User: What is the target?

Expert: It is a bacterial antibiotic biosynthesis monooxygenase, or possibly one domain of it.

User: Here is the target sequence: MPGVTYFVRMIAREGKAEEVHETLLTNPAIAGEEPGRIVFALHRSKDDPNEFWIYETWESEELVGAHESSAAFLEYREMLRPLVEGESVIWGNTVPFAVKGYDAP

And here is the starting design, an 89-residue helical minibinder: GAIEEFAEIVQEILDLLDEDGDDNWYWIRLPAQRLLYQVRQAEEVDEETRAEIAELLEDILEAIKQGTPDKDDVRSTIRRIARIVDRLQ

The two are predicted to dock like this:
Amino acid sequence: MPGVTYFVRMIAREGKAEEVHETLLTNPAIAGEEPGRIVFALHRSKDDPNEFWIYETWESEELVGAHESSAAFLEYREMLRPLVEGESVIWGNTVPFAVKGYDAP
Amino acid sequence: GAIEEFAEIVQEILDLLDEDGDDNWYWIRLPAQRLLYQVRQAEEVDEETRAEIAELLEDILEAIKQGTPDKDDVRSTIRRIARIVDRLQ
Repeated sequence: MPGVTYFVRMIAREGKAEEVHETLLTNPAIAGEEPGRIVFALHRSKDDPNEFWIYETWESEELVGAHESSAAFLEYREMLRPLVEGESVIWGNTVPFAVKGYDAP
Repeated sequence: GAIEEFAEIVQEILDLLDEDGDDNWYWIRLPAQRLLYQVRQAEEVDEETRAEIAELLEDILEAIKQGTPDKDDVRSTIRRIARIVDRLQ
């Protein structure tokens, strides 16, 4: 099924990991219901307490664009951007070729 | 209004392009995507003008997706959008 999938890695600046953790939870895709969100998953590295990963899938580019244009997302971005090392952000737009577990209880 | 917001987003993108650091395309993508979404929604702007701005933004977003954008080329395209937005005011 075609859709939009992003994998994003961010490294918190020194001393900011807990603030990044809390700020990520304010993202409207995890804090509530948004049209077109299929999966929004926040992960924290077990080996580096400053390393965070986001896995997100959306039904369409239009719907993820609406999410990223919302007032709630803009506020989230303004809080997050200064807390992470800008050069550390890795971002990938991908297509899933196998998925299991979406309907897990 | 909508046109004033376009000008503000255009300036935000230009400001980000002037920052040092090759890894900020993720952060530049966000306001570019926001502008595209808002332009498509702007019923007060004629369809041909909306399409022209959208096409330029789609070119930028595709270059970012490909992972090889040239900052000077992107800046030039954003300045073209700025000129169109100025004519709407």

What is the site like?

Expert: It spans helices, strands and loop residues, mixing charged and hydrophobic side chains. The starting design has no reliable placement on the target. All structures and binding effects here are computed, not measured.

User: What does E12→D + K65→A do to the binder?

Expert: The candidate ranks about the same as the start, which stays. Shortening an acid in helix 1 and removing a positive charge from helix 3 leaves the binder's position just as uncertain.

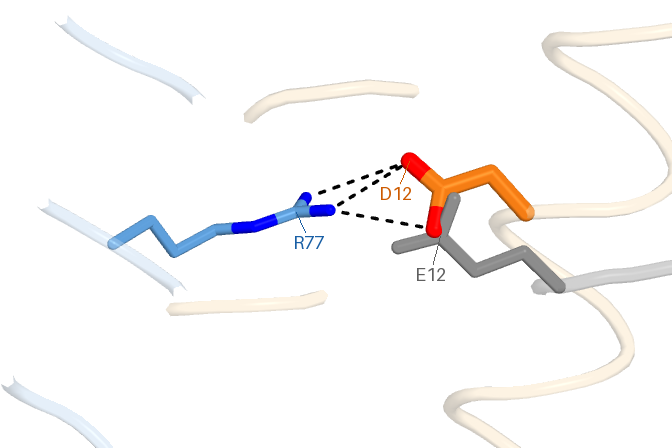
E12→D near target R77, with old side chains gray, new ones orange and target residues blue. Here and below, any dashes link polar atoms that lie close in one sampled model; the text follows the consensus of the predictions, so the two can differ.

User: What about Y26→L + W27→L?

Expert: It ranks worse and is dropped. Two helix 2 aromatics become smaller leucines, but neither design docks convincingly, so contacts cannot explain the decline.

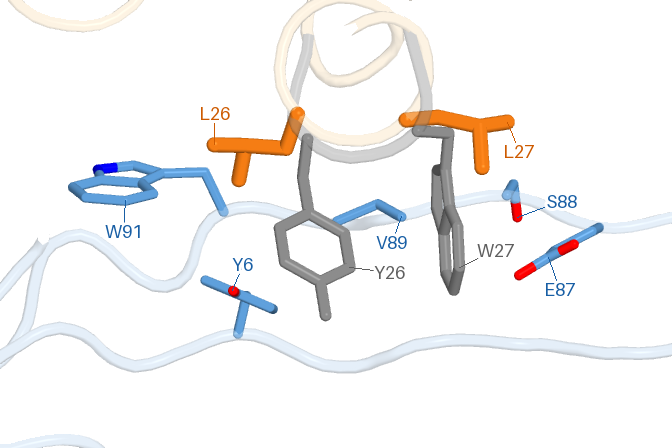
Y26→L + W27→L near target Y6, E87, V89 and W91, with the old binder laid onto the new pose.

User: And R29→N + I64→P?

Expert: This ranks lower than the start, still without a dependable pose. Helix 2 loses a charge, and proline may disturb helix 3, but their effects cannot be separated.

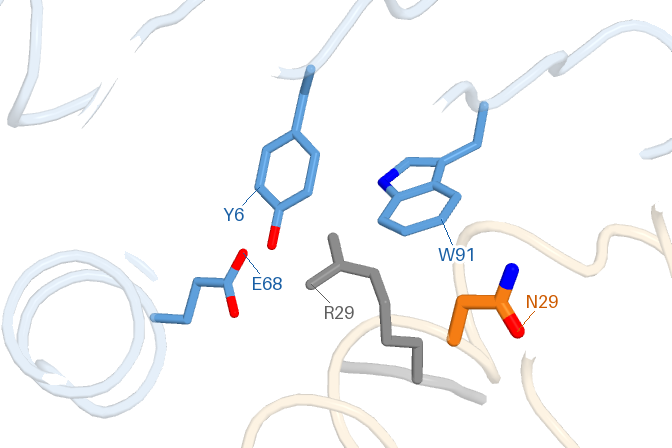
R29→N near target Y6, E68 and W91.

User: How does D23→N + L30→Q fare?

Expert: The modelled interface improves greatly, making this the best design so far. A well-defined pose appears. Binder Q30, in helix 2, rests against target E68 and F73 and hydrogen-bonds to R77, which leucine's side chain cannot do. Binder N23, in a loop, only grazes target E87, though removing its negative charge may ease repulsion. Either mutation could be responsible, and both carry forward.

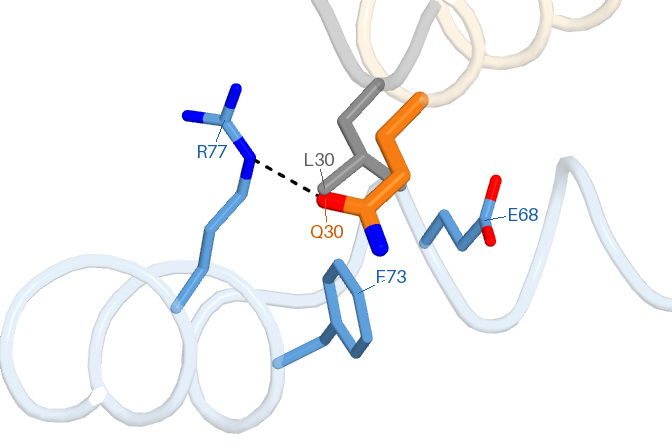
L30→Q with target E68, F73 and R77.

User: On that design, what does I3→V + E12→D do?

Expert: It ranks higher and becomes the best design so far. Binder position 3, in helix 1, has no lasting target contact either way. The shorter D12 gives up E12's salt bridge to target R77, while binder Q30 now lies against that arginine. This might compensate, but the contacts do not clearly explain the gain.

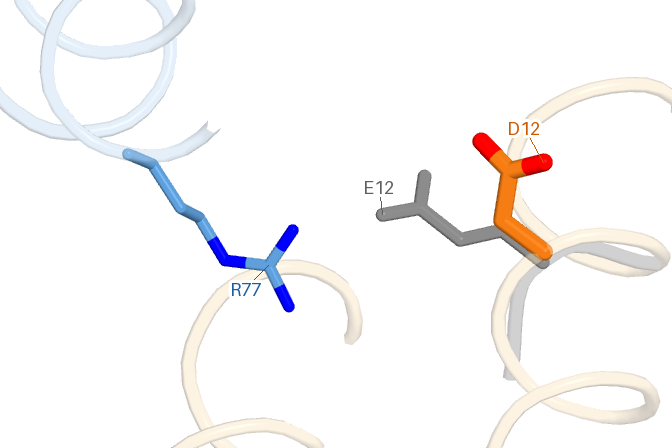
E12→D with target R77.

User: What happens with Q33→F?

Expert: Predicted affinity decreases sharply, so glutamine stays. In helix 2, Q33 lightly brushes target E61, V64, G65 and E68. Phenylalanine presses on E61, V64 and G65, and binder D22 gains a salt bridge to target R13. However, binder R29 loses target Y6, and binder Q30 and R34 lose their packing against target E68. The ring seems to unsettle its neighbors.

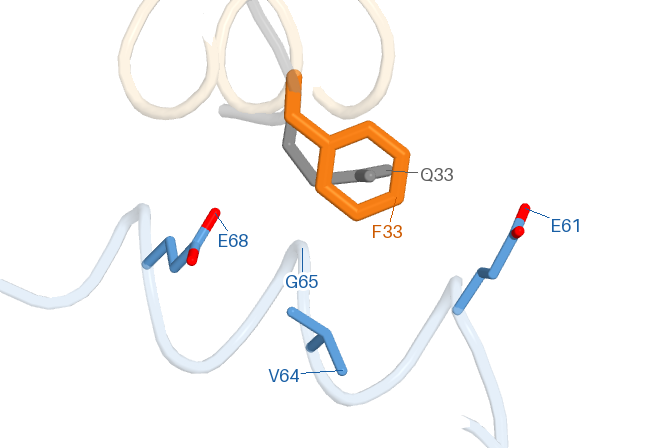
Q33→F with target E61, V64, G65 and E68.

User: And Y26→D?

Expert: The candidate ranks far worse and is set aside. Binder Y26 covers the target's hydrophobic strand residues V8, M10, V89 and W91, whereas aspartate reaches only V8 and S88. Binder Q30 also loses its packing on target R77, and binder R34 comes close to that like charge. In this design, a small acid appears to replace the ring poorly.

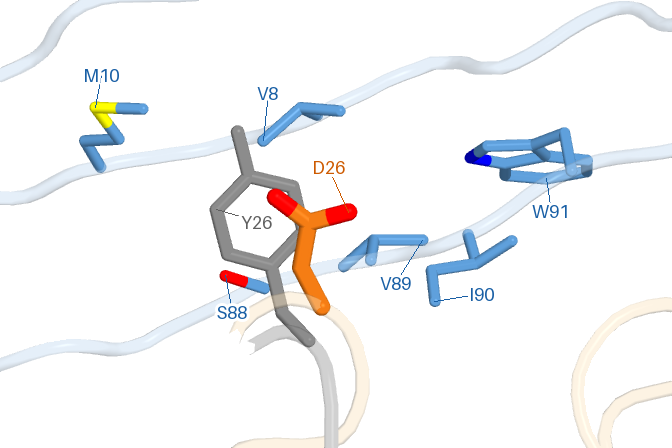
Y26→D with target V8, M10, S88, V89 and W91.

User: What about Q30→N + I64→M?

Expert: The modelled interface deteriorates badly, and the pair is discarded. Before, binder Q30 meets target E68, F73 and R77, and binder I64 leans on target W91. Afterward, no trustworthy pose remains. Asparagine may be too short to reach R77, or methionine may fit W91 less well.

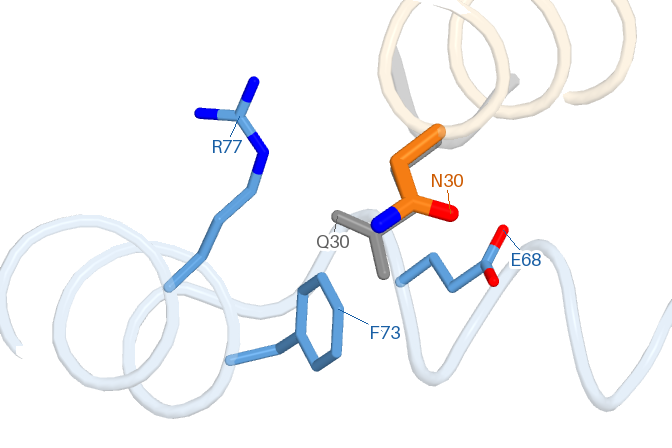
Q30→N with target E68, F73 and R77.

User: How about L16→Q + G21→D?

Expert: It ranks much lower and is not kept. In helix 1, L16 only skims target R77 and R81, while Q16 hydrogen-bonds to R77 and rests on R81. Binder W27 gains contacts with target E87, but binder Q30 stops packing against R77. Loop residue D21 grazes target E87 as glycine does, now with a like charge. Repulsion or competition for R77 might outweigh the new bonds.

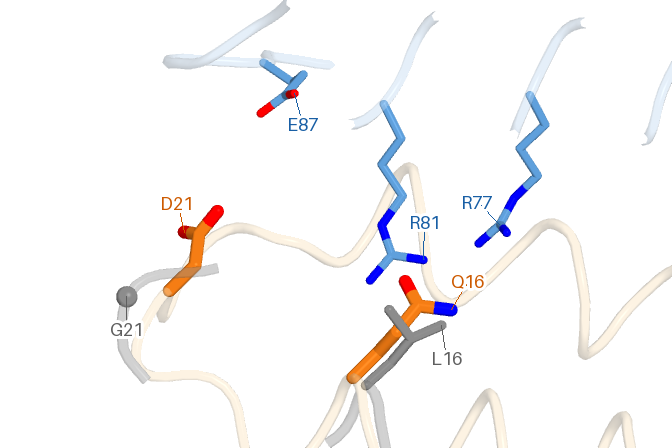
L16→Q + G21→D with target R77, R81 and E87.

User: What does G21→P do?

Expert: Predicted affinity falls steeply, so glycine remains. Binder G21 hardly meets target E87, yet with proline the binder's placement becomes uncertain. The loop probably needs a backbone shape that glycine allows and proline forbids.

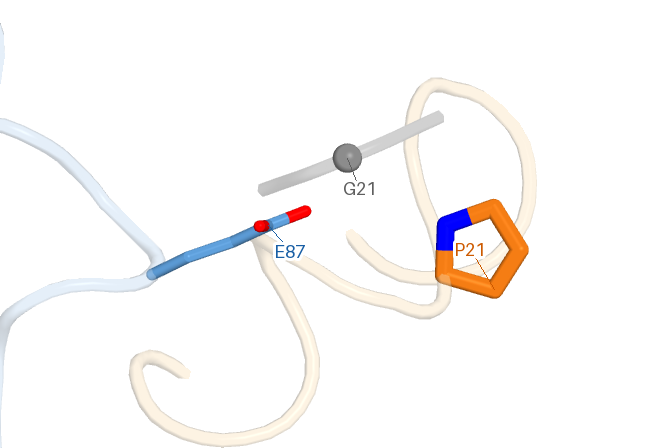
G21→P near target E87, with the variant laid onto the earlier design's pose.

User: And P31→D?

Expert: The modelled interface improves, and this is now the best design so far. Proline makes only glancing contact with target R77, while aspartate forms a salt bridge to it and may also regularize helix 2. Binder D12 gains salt bridges to target R77 and R81, and binder Q33 settles against target E61. These gains apparently outweigh losing binder E19's salt bridge to R81 and Q30's packing on R77.

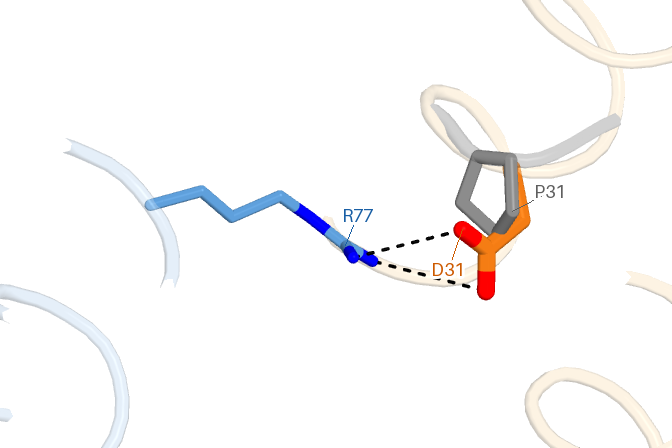
P31→D with target R77.

User: From there, what about D12→E + Q89→R?

Expert: It ranks worse, so neither carries forward. Binder E12 keeps the salt bridge to target R77 but loses R81, and binder I64 slips off target W91. Position 89, at the binder's end, has no persistent target contact either way. The lost contacts may explain the decline, though neither mutation is isolated.

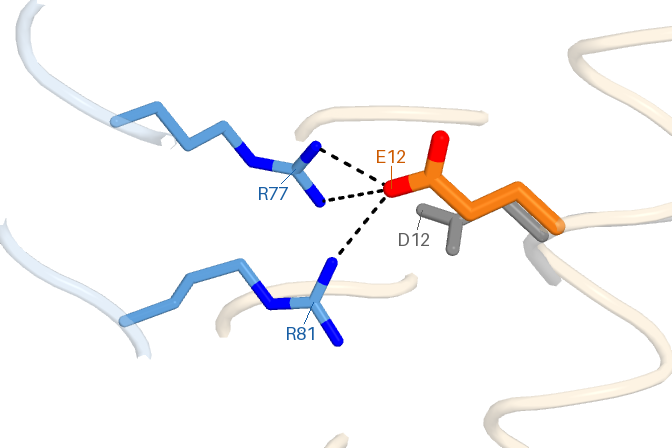
D12→E with target R77 and R81.

User: How does L16→Q + Q30→Y fare?

Expert: The candidate ranks far lower and is dropped. Binder Q30's packing against target E68 and F73 and its hydrogen bond to R77 give way to an unresolved pose. Tyrosine may be too bulky there, but L16→Q also appears in an earlier unfavorable pair and could contribute.

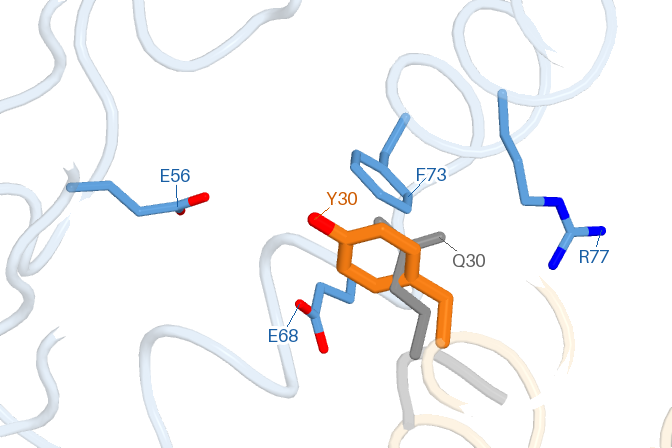
Q30→Y with target E56, E68, F73 and R77.

User: What about D12→Q + Q33→V?

Expert: Predicted affinity decreases, and the best design so far stands. Neutral Q12 loses the salt bridges to target R77 and R81, although binder E19 picks up R81. Binder V33 still meets target E61 and V64, but cannot make glutamine's hydrogen bond to the E61 backbone. Binder W27 also loses its backbone hydrogen bond to target R77. Either mutation could account for the drop.

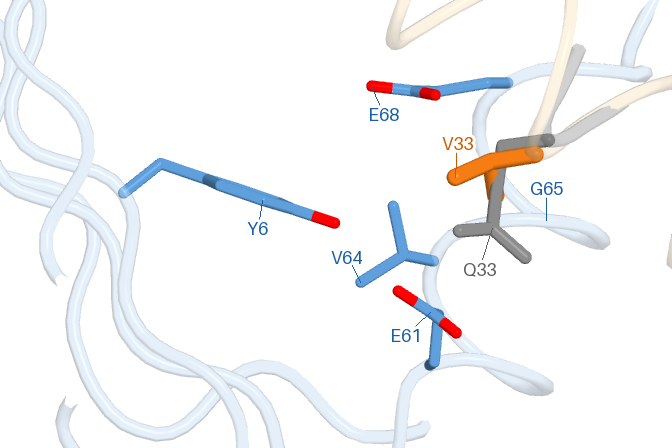
Q33→V with target Y6, E61, V64, G65 and E68.

User: What does Q33→F do now that D31 is present?

Expert: It again ranks far worse and is not adopted. The ring keeps target E61 and V64 and reaches W91, but forfeits the hydrogen bond to E61's backbone. Both results suggest that this spot suits a slender polar side chain better than a bulky aromatic.

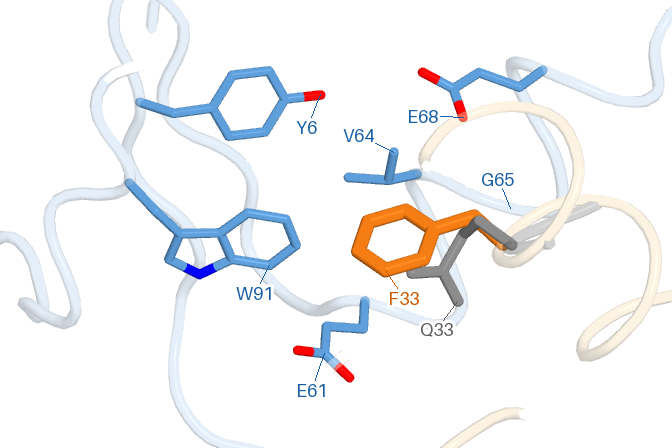
Q33→F with target E61, V64 and W91.

User: And D12→E + R34→I?

Expert: The modelled interface deteriorates, so the pair is left behind. This time binder E12 retains the salt bridges to target R77 and R81. Binder R34, in helix 2, stretches across target E68, S69 and L74, while isoleucine reaches only E68. Neighboring contacts shuffle, with binder Y37 losing target E62. Arginine's reach may be worth its closeness to the positive target R77, though E12 could share responsibility.

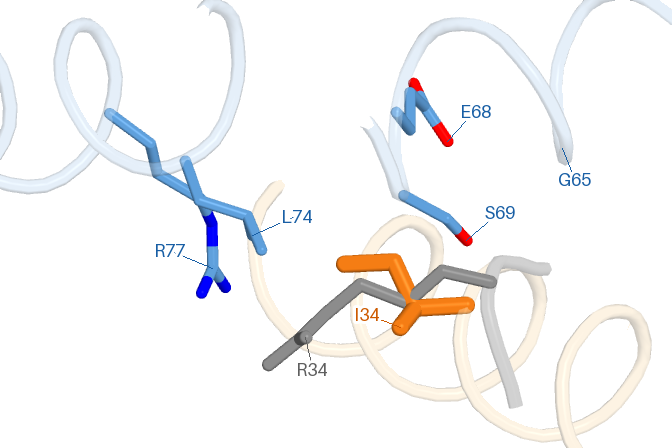
R34→I with target G65, E68, S69, L74 and R77.

User: What does Y26→D do in this background?

Expert: It ranks about the same, and Y26 stays. Aspartate loses target M10 but keeps V8, E87 and V89 and adds S88. Despite their like charges, binder D26 and target E87 form a backbone hydrogen bond, and binder N23 bonds to the backbones of target E85 and E87. These bonds may offset the missing ring and the loss of binder W27's backbone bond to target R77. A mutation's cost evidently depends on its background.

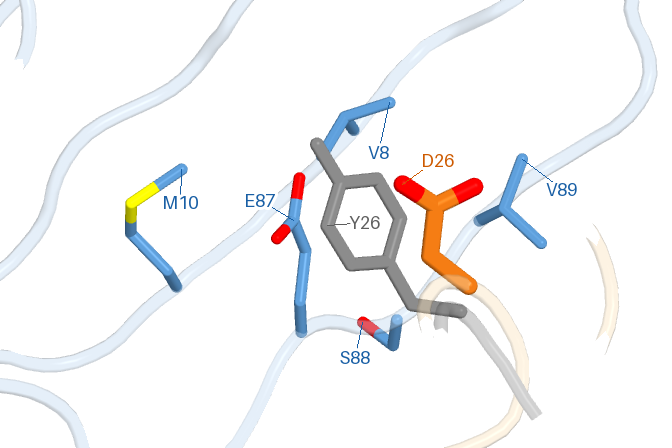
Y26→D with target V8, M10, E87, S88 and V89.

User: What about D31→A?

Expert: Predicted affinity drops substantially, so aspartate is retained. The salt bridge to target R77 dwindles to a faint touch, and binder Q33 loses target V64. Alanine suits helices, so the earlier gain from P31→D probably comes from the charge rather than simply from removing proline.

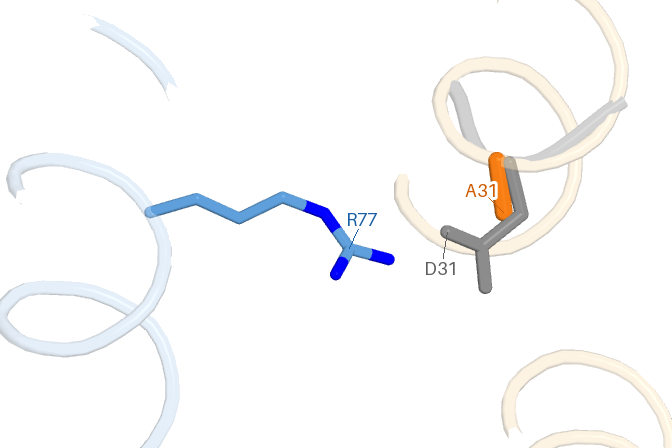
D31→A with target R77.

User: Which design comes out best overall?

Expert: The one carrying I3→V + E12→D + D23→N + L30→Q + P31→D. It ranks far higher than the start and has a confidently predicted interface.

Its sequence is: GAVEEFAEIVQDILDLLDEDGDNNWYWIRQDAQRLLYQVRQAEEVDEETRAEIAELLEDILEAIKQGTPDKDDVRSTIRRIARIVDRLQ

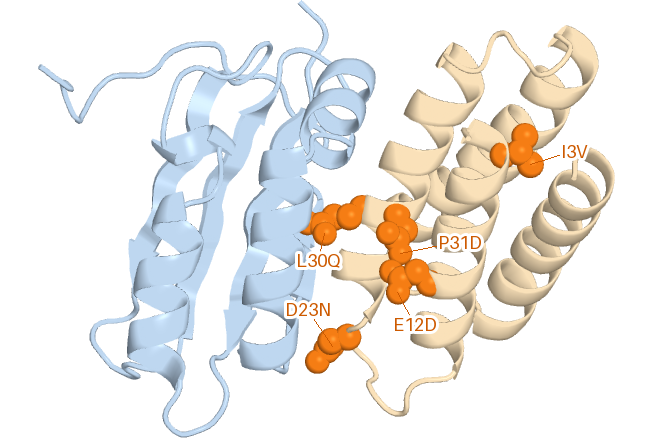
The whole final complex, with the target pale blue, the binder pale orange and side chains that differ from the start as orange spheres.

User: So what does this target want from a binder?

Expert: The predictions favor a helix along the site with acids facing the target's arginines. Binder D31, paired with target R77, has the clearest support, and binder D12 bridges R77 and R81. Glutamine suits binder positions 30 and 33, where it both packs and hydrogen-bonds, to target R77 and the E61 backbone respectively. A long side chain like binder R34 spans target E68, S69 and L74.

Larger nonpolar surfaces complete the modelled interface, though their individual value is less certain. Binder Y26 covers target V8, M10 and V89, binder W27 lies against target R77, L80 and V84, and binder I64 meets target W91.

The predictions disfavor phenylalanine at binder position 33, proline at 21 and losing the acid at 31. Changes at 16 or away from Q30 also look risky, though they are seen only in pairs, and aspartate at 26 at best breaks even.